# Shaping a helical minibinder against ExbD/TolR

An isoleucine on a strand of the target, the biopolymer transport protein ExbD/TolR from Pleionea mediterranea, offered a binder both a nonpolar side chain to lean on and a backbone open to hydrogen bonding. That strand and a neighbouring helix framed the site of an 88-residue minibinder.

Target sequence: MSPLTKSSKPSGESKSLVIRISTGDLVSLDGRDVAISAIAANVQTWRVKNPESSVVLLTDPGASTSSLVKVADGVRQAGVFDIKISPMQ

Starting binder sequence: MSKKLKKKARKVLRKMRRIKEKMERKLEKLKEDDDKTEELKRLLRFLEIMRDQLKREAESSNDEKEFEEFLEHIERKLEQMEKEIEKA

Predicted starting complex, target first:
């Protein structure tokens, strides 16, 4: 009879997913290039591990408003409404 | 947060309200299935995101430099949105 194992449950992570938006519709997610059309799917996948997390949109000075709006909308489609827009220095 | 920065934030909020009203008037003129209708609705949702963040950070900002940069970023985006609205 094996001894009782103690339960190991990781604490909830309060990690934000970082999406960077650059000039020319270039978008990266955690440092990986991602098409704007794939943002919703990628955020949904990330949420599986991080269900209570938020998204930070890092925007370069030259990022177009159209790209930012489309990315933000994709994030909302994935079910994340806690969105922070952070301009790059 | 400094009173100057709070005053700037209120000025930006007023501009957001004016732009929201302009988009709403434009939407009243468009048919439900017009391509511009969906574009304007996306812009309105985005405007709400920016306004909500501005209000949260105005009350609890930890970094005045970052908040000021955010306000300047918002102002540039609002100008771009106004141009998009006027293009029809």
């Amino acid at each position: 009879m094996s001894p009782l194992t103690k339960s190991s449950k990781p604490s909830g992570e309060s990690k934000s997913l970082v999406i960077r938006i650059s000039t020319g519709d270039l978008v990266s997610l955690d440092g990986r290039d991602v098409a704007i059309s794939a943002i919703a799917a990628n955020v949904q996948t990330w949420r599986v591990k991080n269900p209570e997390s938020s998204v930070v949109l890092l925007t370069d000075p030259g990022a177009s408003t159209s790209s930012l709006v489309k990315v933000a909308d994709g994030v909302r489609q994935a079910g994340v409404f806690d969105i922070k827009i952070s301009p790059m220095q | 947060m400094s009173k100057k920065l709070k005053k700037k934030a209120r000025k930006v909020l007023r501009k957001m309200r004016r732009i929201k009203e302009k988009m709403e008037r434009k939407l009243e003129k468009l048919k439900e299935d017009d391509d511009k209708t969906e574009e304007l609705k996306r812009l309105l949702r985005f405007l709400e995101i920016m306004r909500d963040q501005l209000k949260r950070e105005a009350e609890s900002s930890n970094d005045e430099k970052e908040f000021e940069e955010f306000l300047e970023h918002i102002e540039r985006k609002l100008e771009q949105m106004e141009k998009e609205i006027e293009k029809a």

Every structure and every effect on binding described here was computed, and none was measured.

In the starting model, the binder's second helix set Phe46 against the target's Leu68, Val69, Ala72 and Ile85, the strand isoleucine. Nearby, the binder's Arg45 and Glu57 formed salt bridges with the target's Asp73 and Lys84, respectively. The third helix lay over the region around the target's Thr59, Thr65 and Pro87. Each candidate was made from, and compared with, the best design so far, called the incumbent.

## The second helix and the nonpolar patch

Predicted binding after Arg42Asp and Gln53Ile was far worse than the incumbent's. The binder's Arg42 had rested on the target's Val69 and Asp73, while its Gln53 had lain against the target's Lys84 and Ile85 and hydrogen bonded to the Ile85 backbone. The candidate could not be placed reliably on the target. Charge repulsion from Asp73 and loss of the backbone bond were both plausible causes, but the paired changes did not separate them.

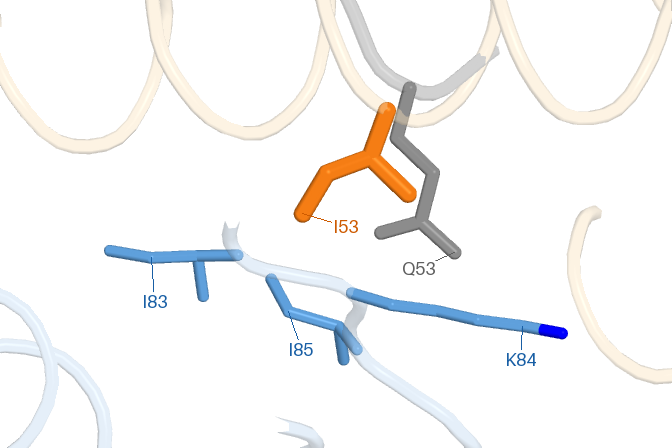
Gln53Ile, overlaid on the earlier pose, with the old side chain in gray, the new one in orange and the target's Ile83, Lys84 and Ile85 in blue. Only one of the repeated predictions is pictured each time, with dashes for its possible hydrogen bonds; some don't hold up in repeat predictions, and the text doesn't count them.

With Phe46Trp, the binder was expected to hold the target far less avidly. Phenylalanine had spanned the nonpolar patch between the target's helix and Ile85, whereas tryptophan yielded no dependable arrangement of the complex. Its larger ring system may not have fitted the space.

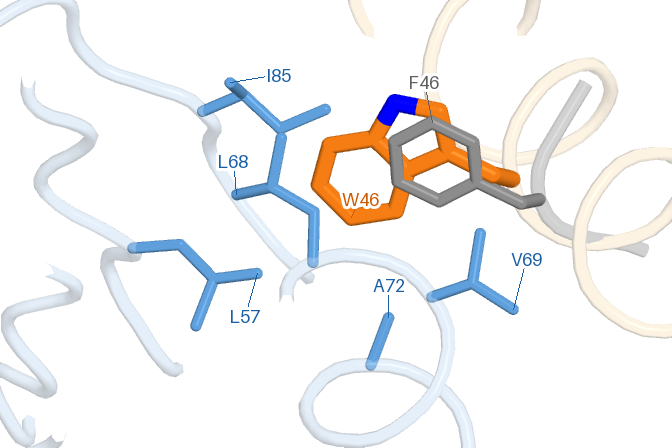
Phe46Trp among the target's Leu57, Leu68, Val69, Ala72 and Ile85.

With Phe46Trp and Gln53Thr in place, the modelled binder fell far short of the incumbent. Its position on the target was again uncertain. Threonine was probably too short to reach the target's Ile85 backbone as glutamine had, although tryptophan alone had already sufficed for a large loss.

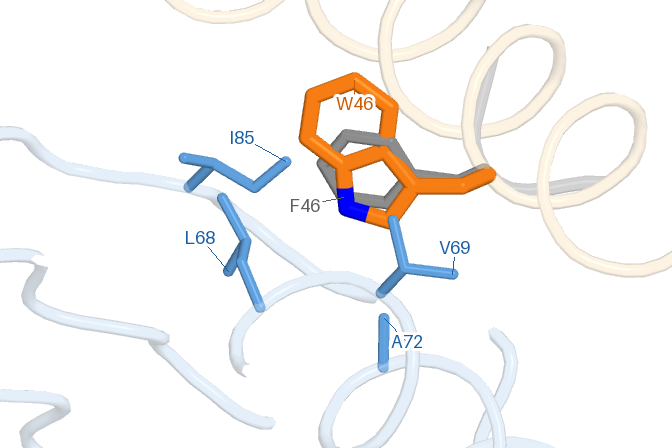
Phe46Trp, superimposed on the earlier pose, beside the target's Leu68, Val69, Ala72 and Ile85.

Phe46Glu with Arg56Tyr gave what was predicted to be a far poorer binder. No trustworthy complex emerged. Burying a carboxylate in the nonpolar patch would be costly, and the binder's Arg56 had only grazed the target's Asp82 and Ile83. Glutamate was therefore the likelier cause, though neither change was tested alone.

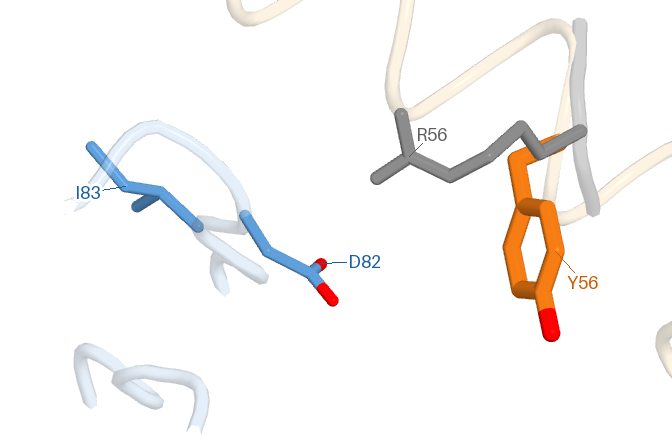
Arg56Tyr, laid onto the earlier pose, near the target's Asp82 and Ile83.

The Phe46Leu candidate was computed to engage the target far less strongly than the incumbent did. Leucine preserved the nonpolar character of the position, yet the binder found no convincing placement. Together with the tryptophan result, this suggested that the patch required the size and flat shape of a phenyl ring as well as its hydrophobicity.

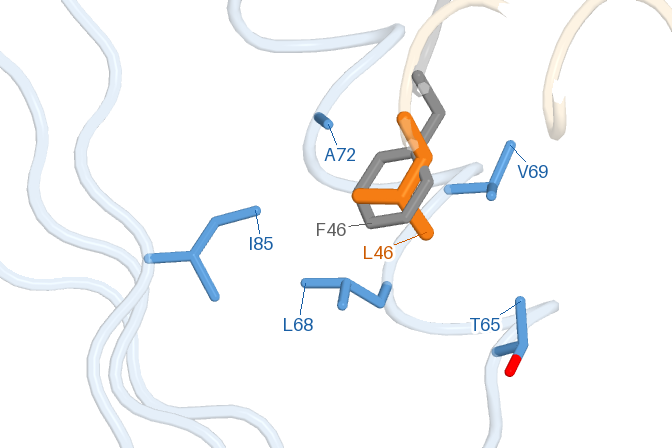
Phe46Leu with the target's Thr65, Leu68, Val69, Ala72 and Ile85.

## The polar rim and the patch it surrounds

After Glu69Met, predicted binding was on par with the incumbent's. The binder's Glu69 had scarcely reached the target's Gln89, and methionine settled against it. Contact with this polar residue at the end of the target chain apparently added little, and the starting design remained the incumbent.

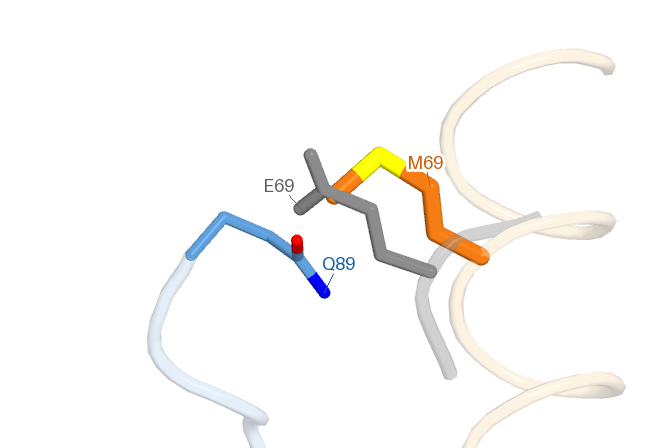
Glu69Met next to the target's Gln89.

With Arg42Glu and Gln80Lys, the binder was predicted to bind far less avidly. The changes removed the arginine that lay on the target's Val69 and Asp73 and the glutamine that hydrogen bonded to its Thr65, and no reliable pose remained. Both acidic replacements at binder position 42 had now accompanied large losses. This was consistent with repulsion from the target's Asp73, but each had come with another change.

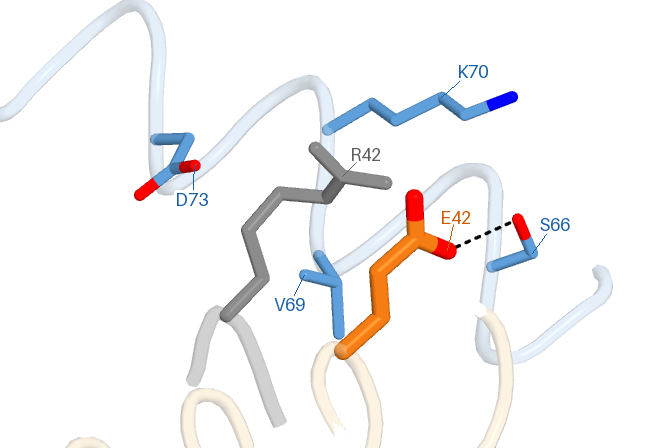
Arg42Glu beside the target's Ser66, Val69, Lys70 and Asp73.

With Leu43Met and Arg56Glu in place, the binder appeared in the model to outbind the incumbent. Methionine rested on the target's Val69, as leucine had. Glu56 formed a salt bridge with the target's Lys84, where arginine had merely brushed Asp82 and Ile83. Elsewhere, the binder's Gln80 gained a hydrogen bond to the target's Thr65 backbone, and the binder's Ile49 lost contact with the target's Arg76. The new charge pair was an appealing explanation, but its share could not be separated from that of methionine. Both changes were carried forward.

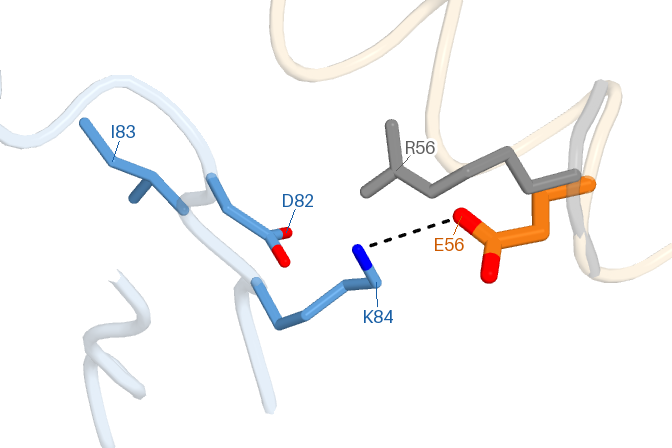
Arg56Glu alongside the target's Asp82, Ile83 and Lys84.

Arg45Leu with Phe46Gln made for a far poorer predicted binder than the new incumbent. The binder's Arg45 had bridged to the target's Asp73 while lying against its like-charged Arg76. The candidate had no well-defined position on the target. Any relief of repulsion was presumably outweighed by losing the salt bridge, putting a polar amide in the nonpolar patch, or both.

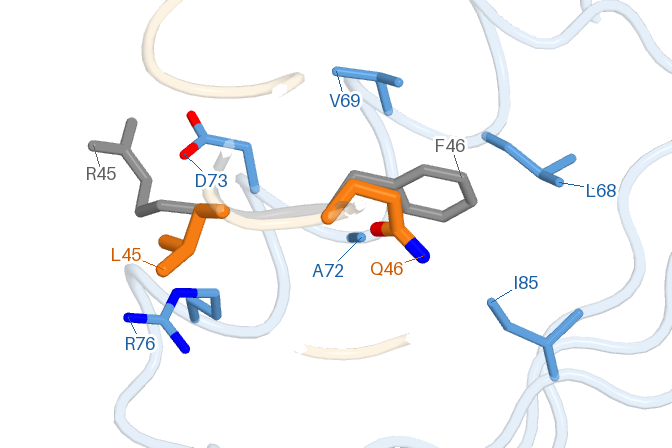
Arg45Leu and Phe46Gln, overlaid on the earlier pose, with the target's Leu68, Val69, Ala72, Asp73, Arg76 and Ile85.

## The third helix and the surfaces beyond it

The Glu69Ala candidate was modelled as engaging the target about as strongly as the incumbent did. Neither side chain made a lasting contact with the target, and the change was not kept. Like methionine before it, alanine suggested that binder position 69 contributed little.

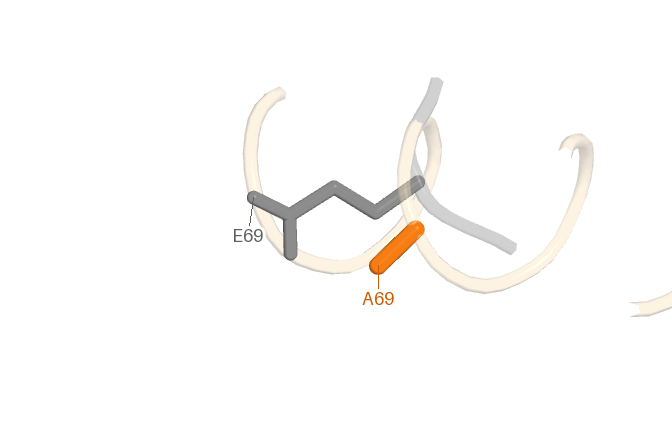
Glu69Ala, with no target residue near enough to be drawn.

Predicted binding after His73Met was better than the incumbent's. The binder's histidine had hydrogen bonded to the target's Thr59 and touched its Pro87. Methionine lay across the target's Thr59, Ile85, Ser86 and Pro87, while the binder's Lys77 picked up a hydrogen bond to Thr59. A flexible nonpolar chain probably followed this strand surface more closely than a rigid polar ring could. This candidate became the incumbent.

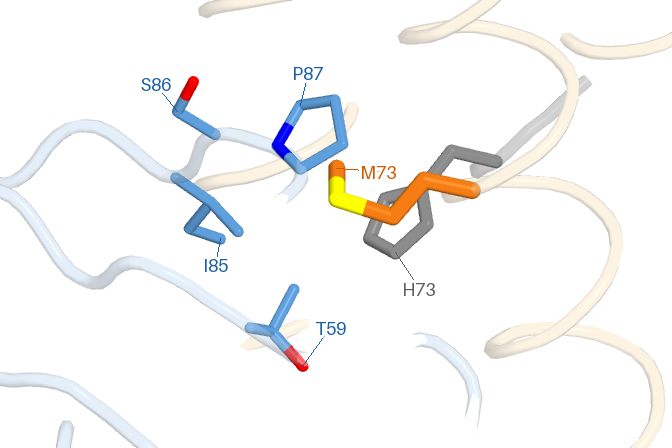
His73Met with the target's Thr59, Ile85, Ser86 and Pro87.

With Asp33Gly, the binder was expected to bind much as before. The position lay in a binder loop, where neither residue kept in touch with the target, and the incumbent stood.

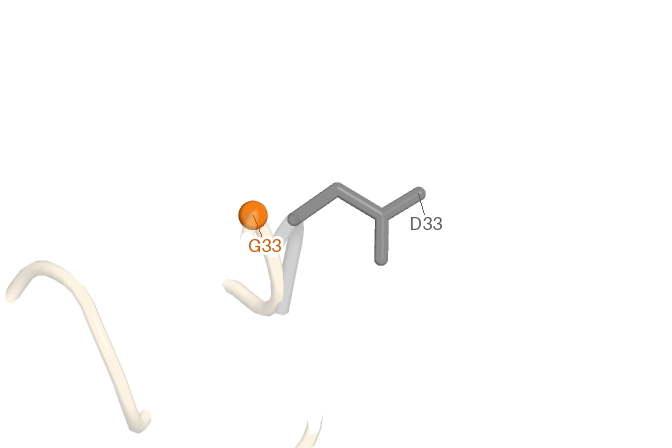
Asp33Gly, with no target residue within drawing range.

With Lys77Met and Gln80Leu in place, the binder was predicted to underperform the incumbent by a wide margin. Its Lys77 had made hydrogen bonds with the target's Thr59, Ala63 and Thr65, and its Gln80 with both the side chain and backbone of Thr65. Methionine still touched the target's Thr59 and Leu68, and leucine its Thr65, but the hydrogen bonds were gone. The binder's Met73 also drew away from the target's Thr59 and Ser86. Leaving Thr65 without a polar partner at either position may have explained the loss.

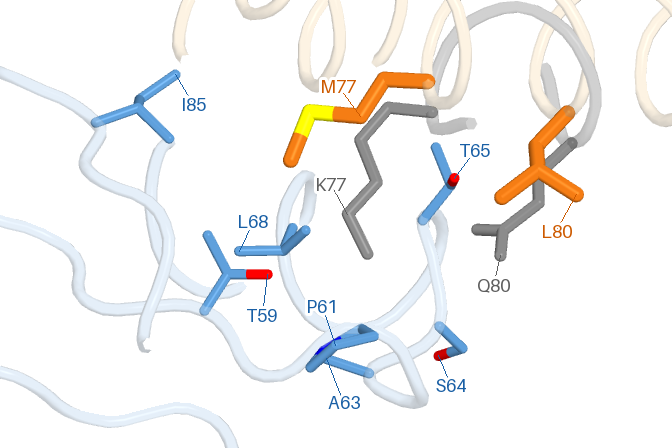
Lys77Met and Gln80Leu among the target's Thr59, Pro61, Ala63, Ser64, Thr65, Leu68 and Ile85.

Lys22Arg left the binder about level with the incumbent in predicted affinity. This exchange on the first helix preserved the positive charge at a position with no stable target contact, and it was not adopted.

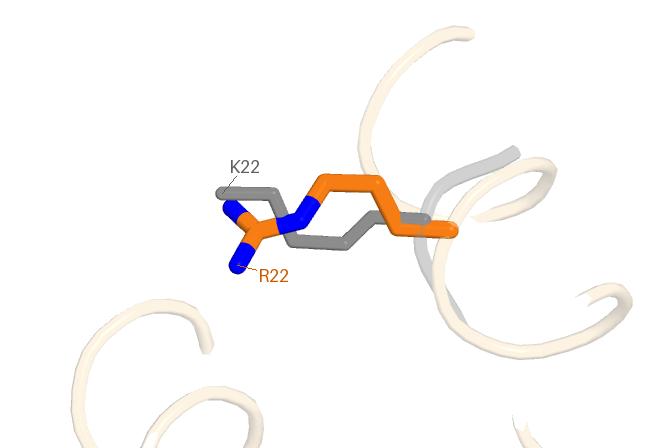
Lys22Arg, with no target residue close enough to appear.

The Phe70Met candidate was computed to engage the target less strongly than the incumbent did. The binder's Phe70 had only skimmed the target's Ile85 and Pro87, and methionine made no persistent contact. So small a difference hardly explained the result, though the ring may have helped support the binder's own helices.

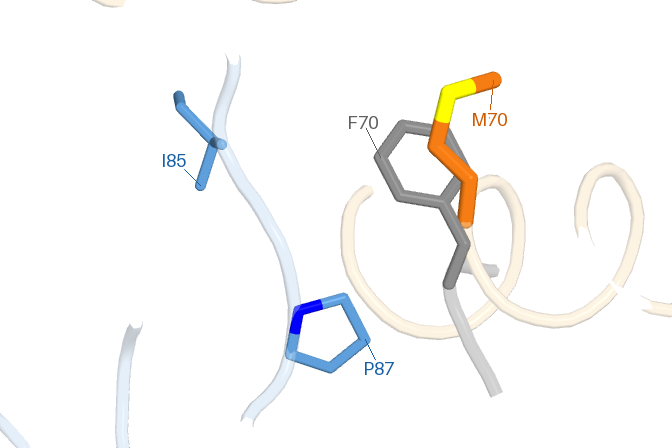
Phe70Met near the target's Ile85 and Pro87.

After Met73Ala, predicted binding was worse than the incumbent's. Alanine kept contact with the target's Pro87 but no longer reached Thr59, Ile85 or Ser86. The binder's Lys77 lost its hydrogen bond to the target's Thr59, and new contact between the binder's Phe70 and the target's Pro87 did not compensate. The truncation supported the inference that methionine's reach mattered.

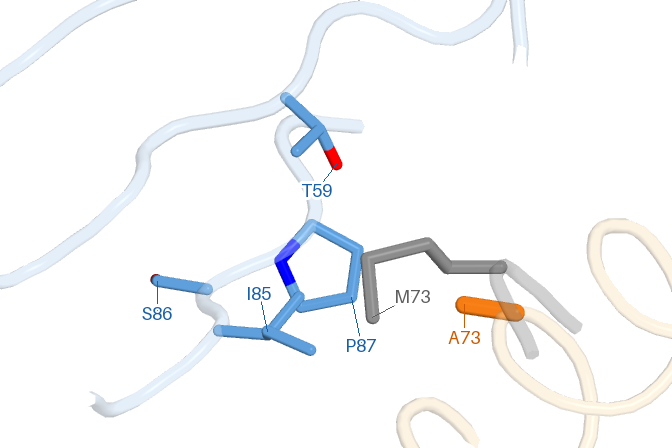
Met73Ala beside the target's Thr59, Ile85, Ser86 and Pro87.

With Lys77Asn, the binder was predicted to bind more avidly. Lysine had stretched among the target's Thr59, Ala63, Thr65 and Leu68, whereas asparagine sat against Thr65 and hydrogen bonded to it. The binder's Gln80 lost its own hydrogen bonds to that threonine, and its Met73 lost contact with the target's Ser86. The contacts thus did not readily explain the gain, although a short neutral amide may have been less costly to confine than a long charged chain. The change was carried forward.

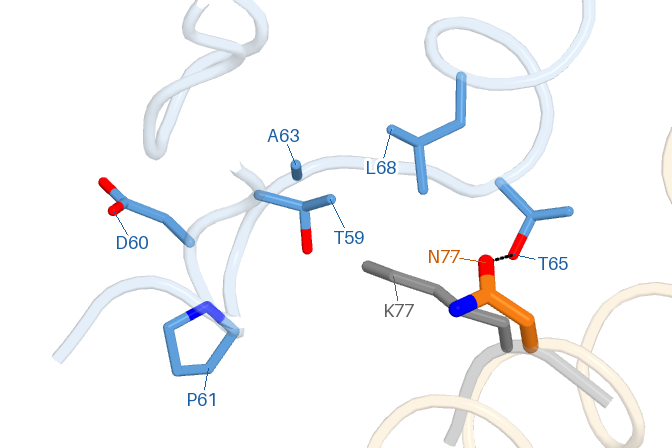
Lys77Asn with the target's Thr59, Asp60, Pro61, Ala63, Thr65 and Leu68.

With Met73Val and Met81Gly in place, the modelled binder fell short of the incumbent. Valine touched the target's Thr59 and Pro87 but missed Ile85, and glycine gave up Met81's contact with the target's Thr65. The binder's Gln80 regained its hydrogen bonds to Thr65, while its Phe46 slipped off the target's Ala72. Either the lost packing or glycine's tendency to loosen a helix could have been responsible.

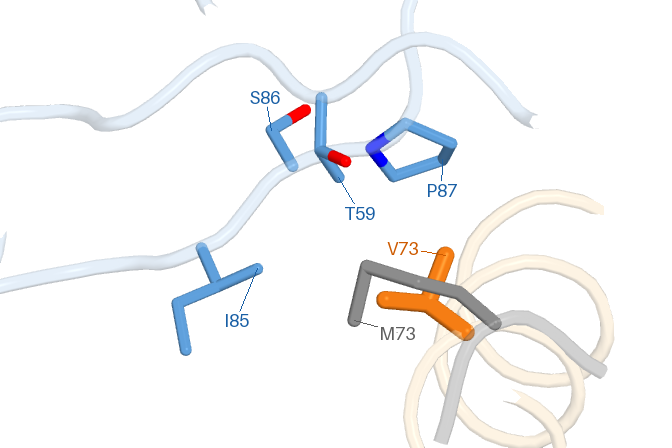
Met73Val alongside the target's Thr59, Ile85, Ser86 and Pro87.

## The interface as a whole

The best design combined Leu43Met, Arg56Glu, His73Met and Lys77Asn. It was predicted to bind far better than the starting design, and its interface was modelled with confidence.

Final binder sequence: MSKKLKKKARKVLRKMRRIKEKMERKLEKLKEDDDKTEELKRMLRFLEIMRDQLKEEAESSNDEKEFEEFLEMIERNLEQMEKEIEKA

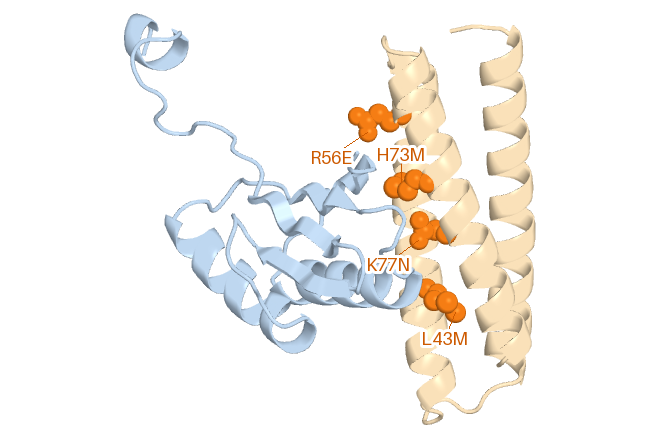
The final complex, with the target in pale blue, the binder in pale orange and the side chains that differ from the start as orange spheres.

On the binder's second helix, the predictions favored phenylalanine at position 46, seated on the target's Leu68, Val69, Ala72 and Ile85. Around it, the preferred design kept Arg42 and Arg45 facing the target's Asp73, Ile49 against the target's strand and Gln53 bonded to that strand's backbone. Met43 on the target's Val69 and Glu56 opposite the target's Lys84 were favored as a pair. On the third helix, the predictions favored phenylalanine at 70, a long nonpolar side chain at 73 reaching the target's Ile85 and Pro87, and a short amide at 77 bonded to the target's Thr65, with Met81 alongside.

They argued against replacing the binder's Phe46, even conservatively, and against trimming its Met73. On the weaker evidence of paired changes, they also discouraged an acid at binder position 42, nonpolar residues at both 77 and 80, and glycine at 81. The changes tried at binder positions 22, 33 and 69 made little predicted difference.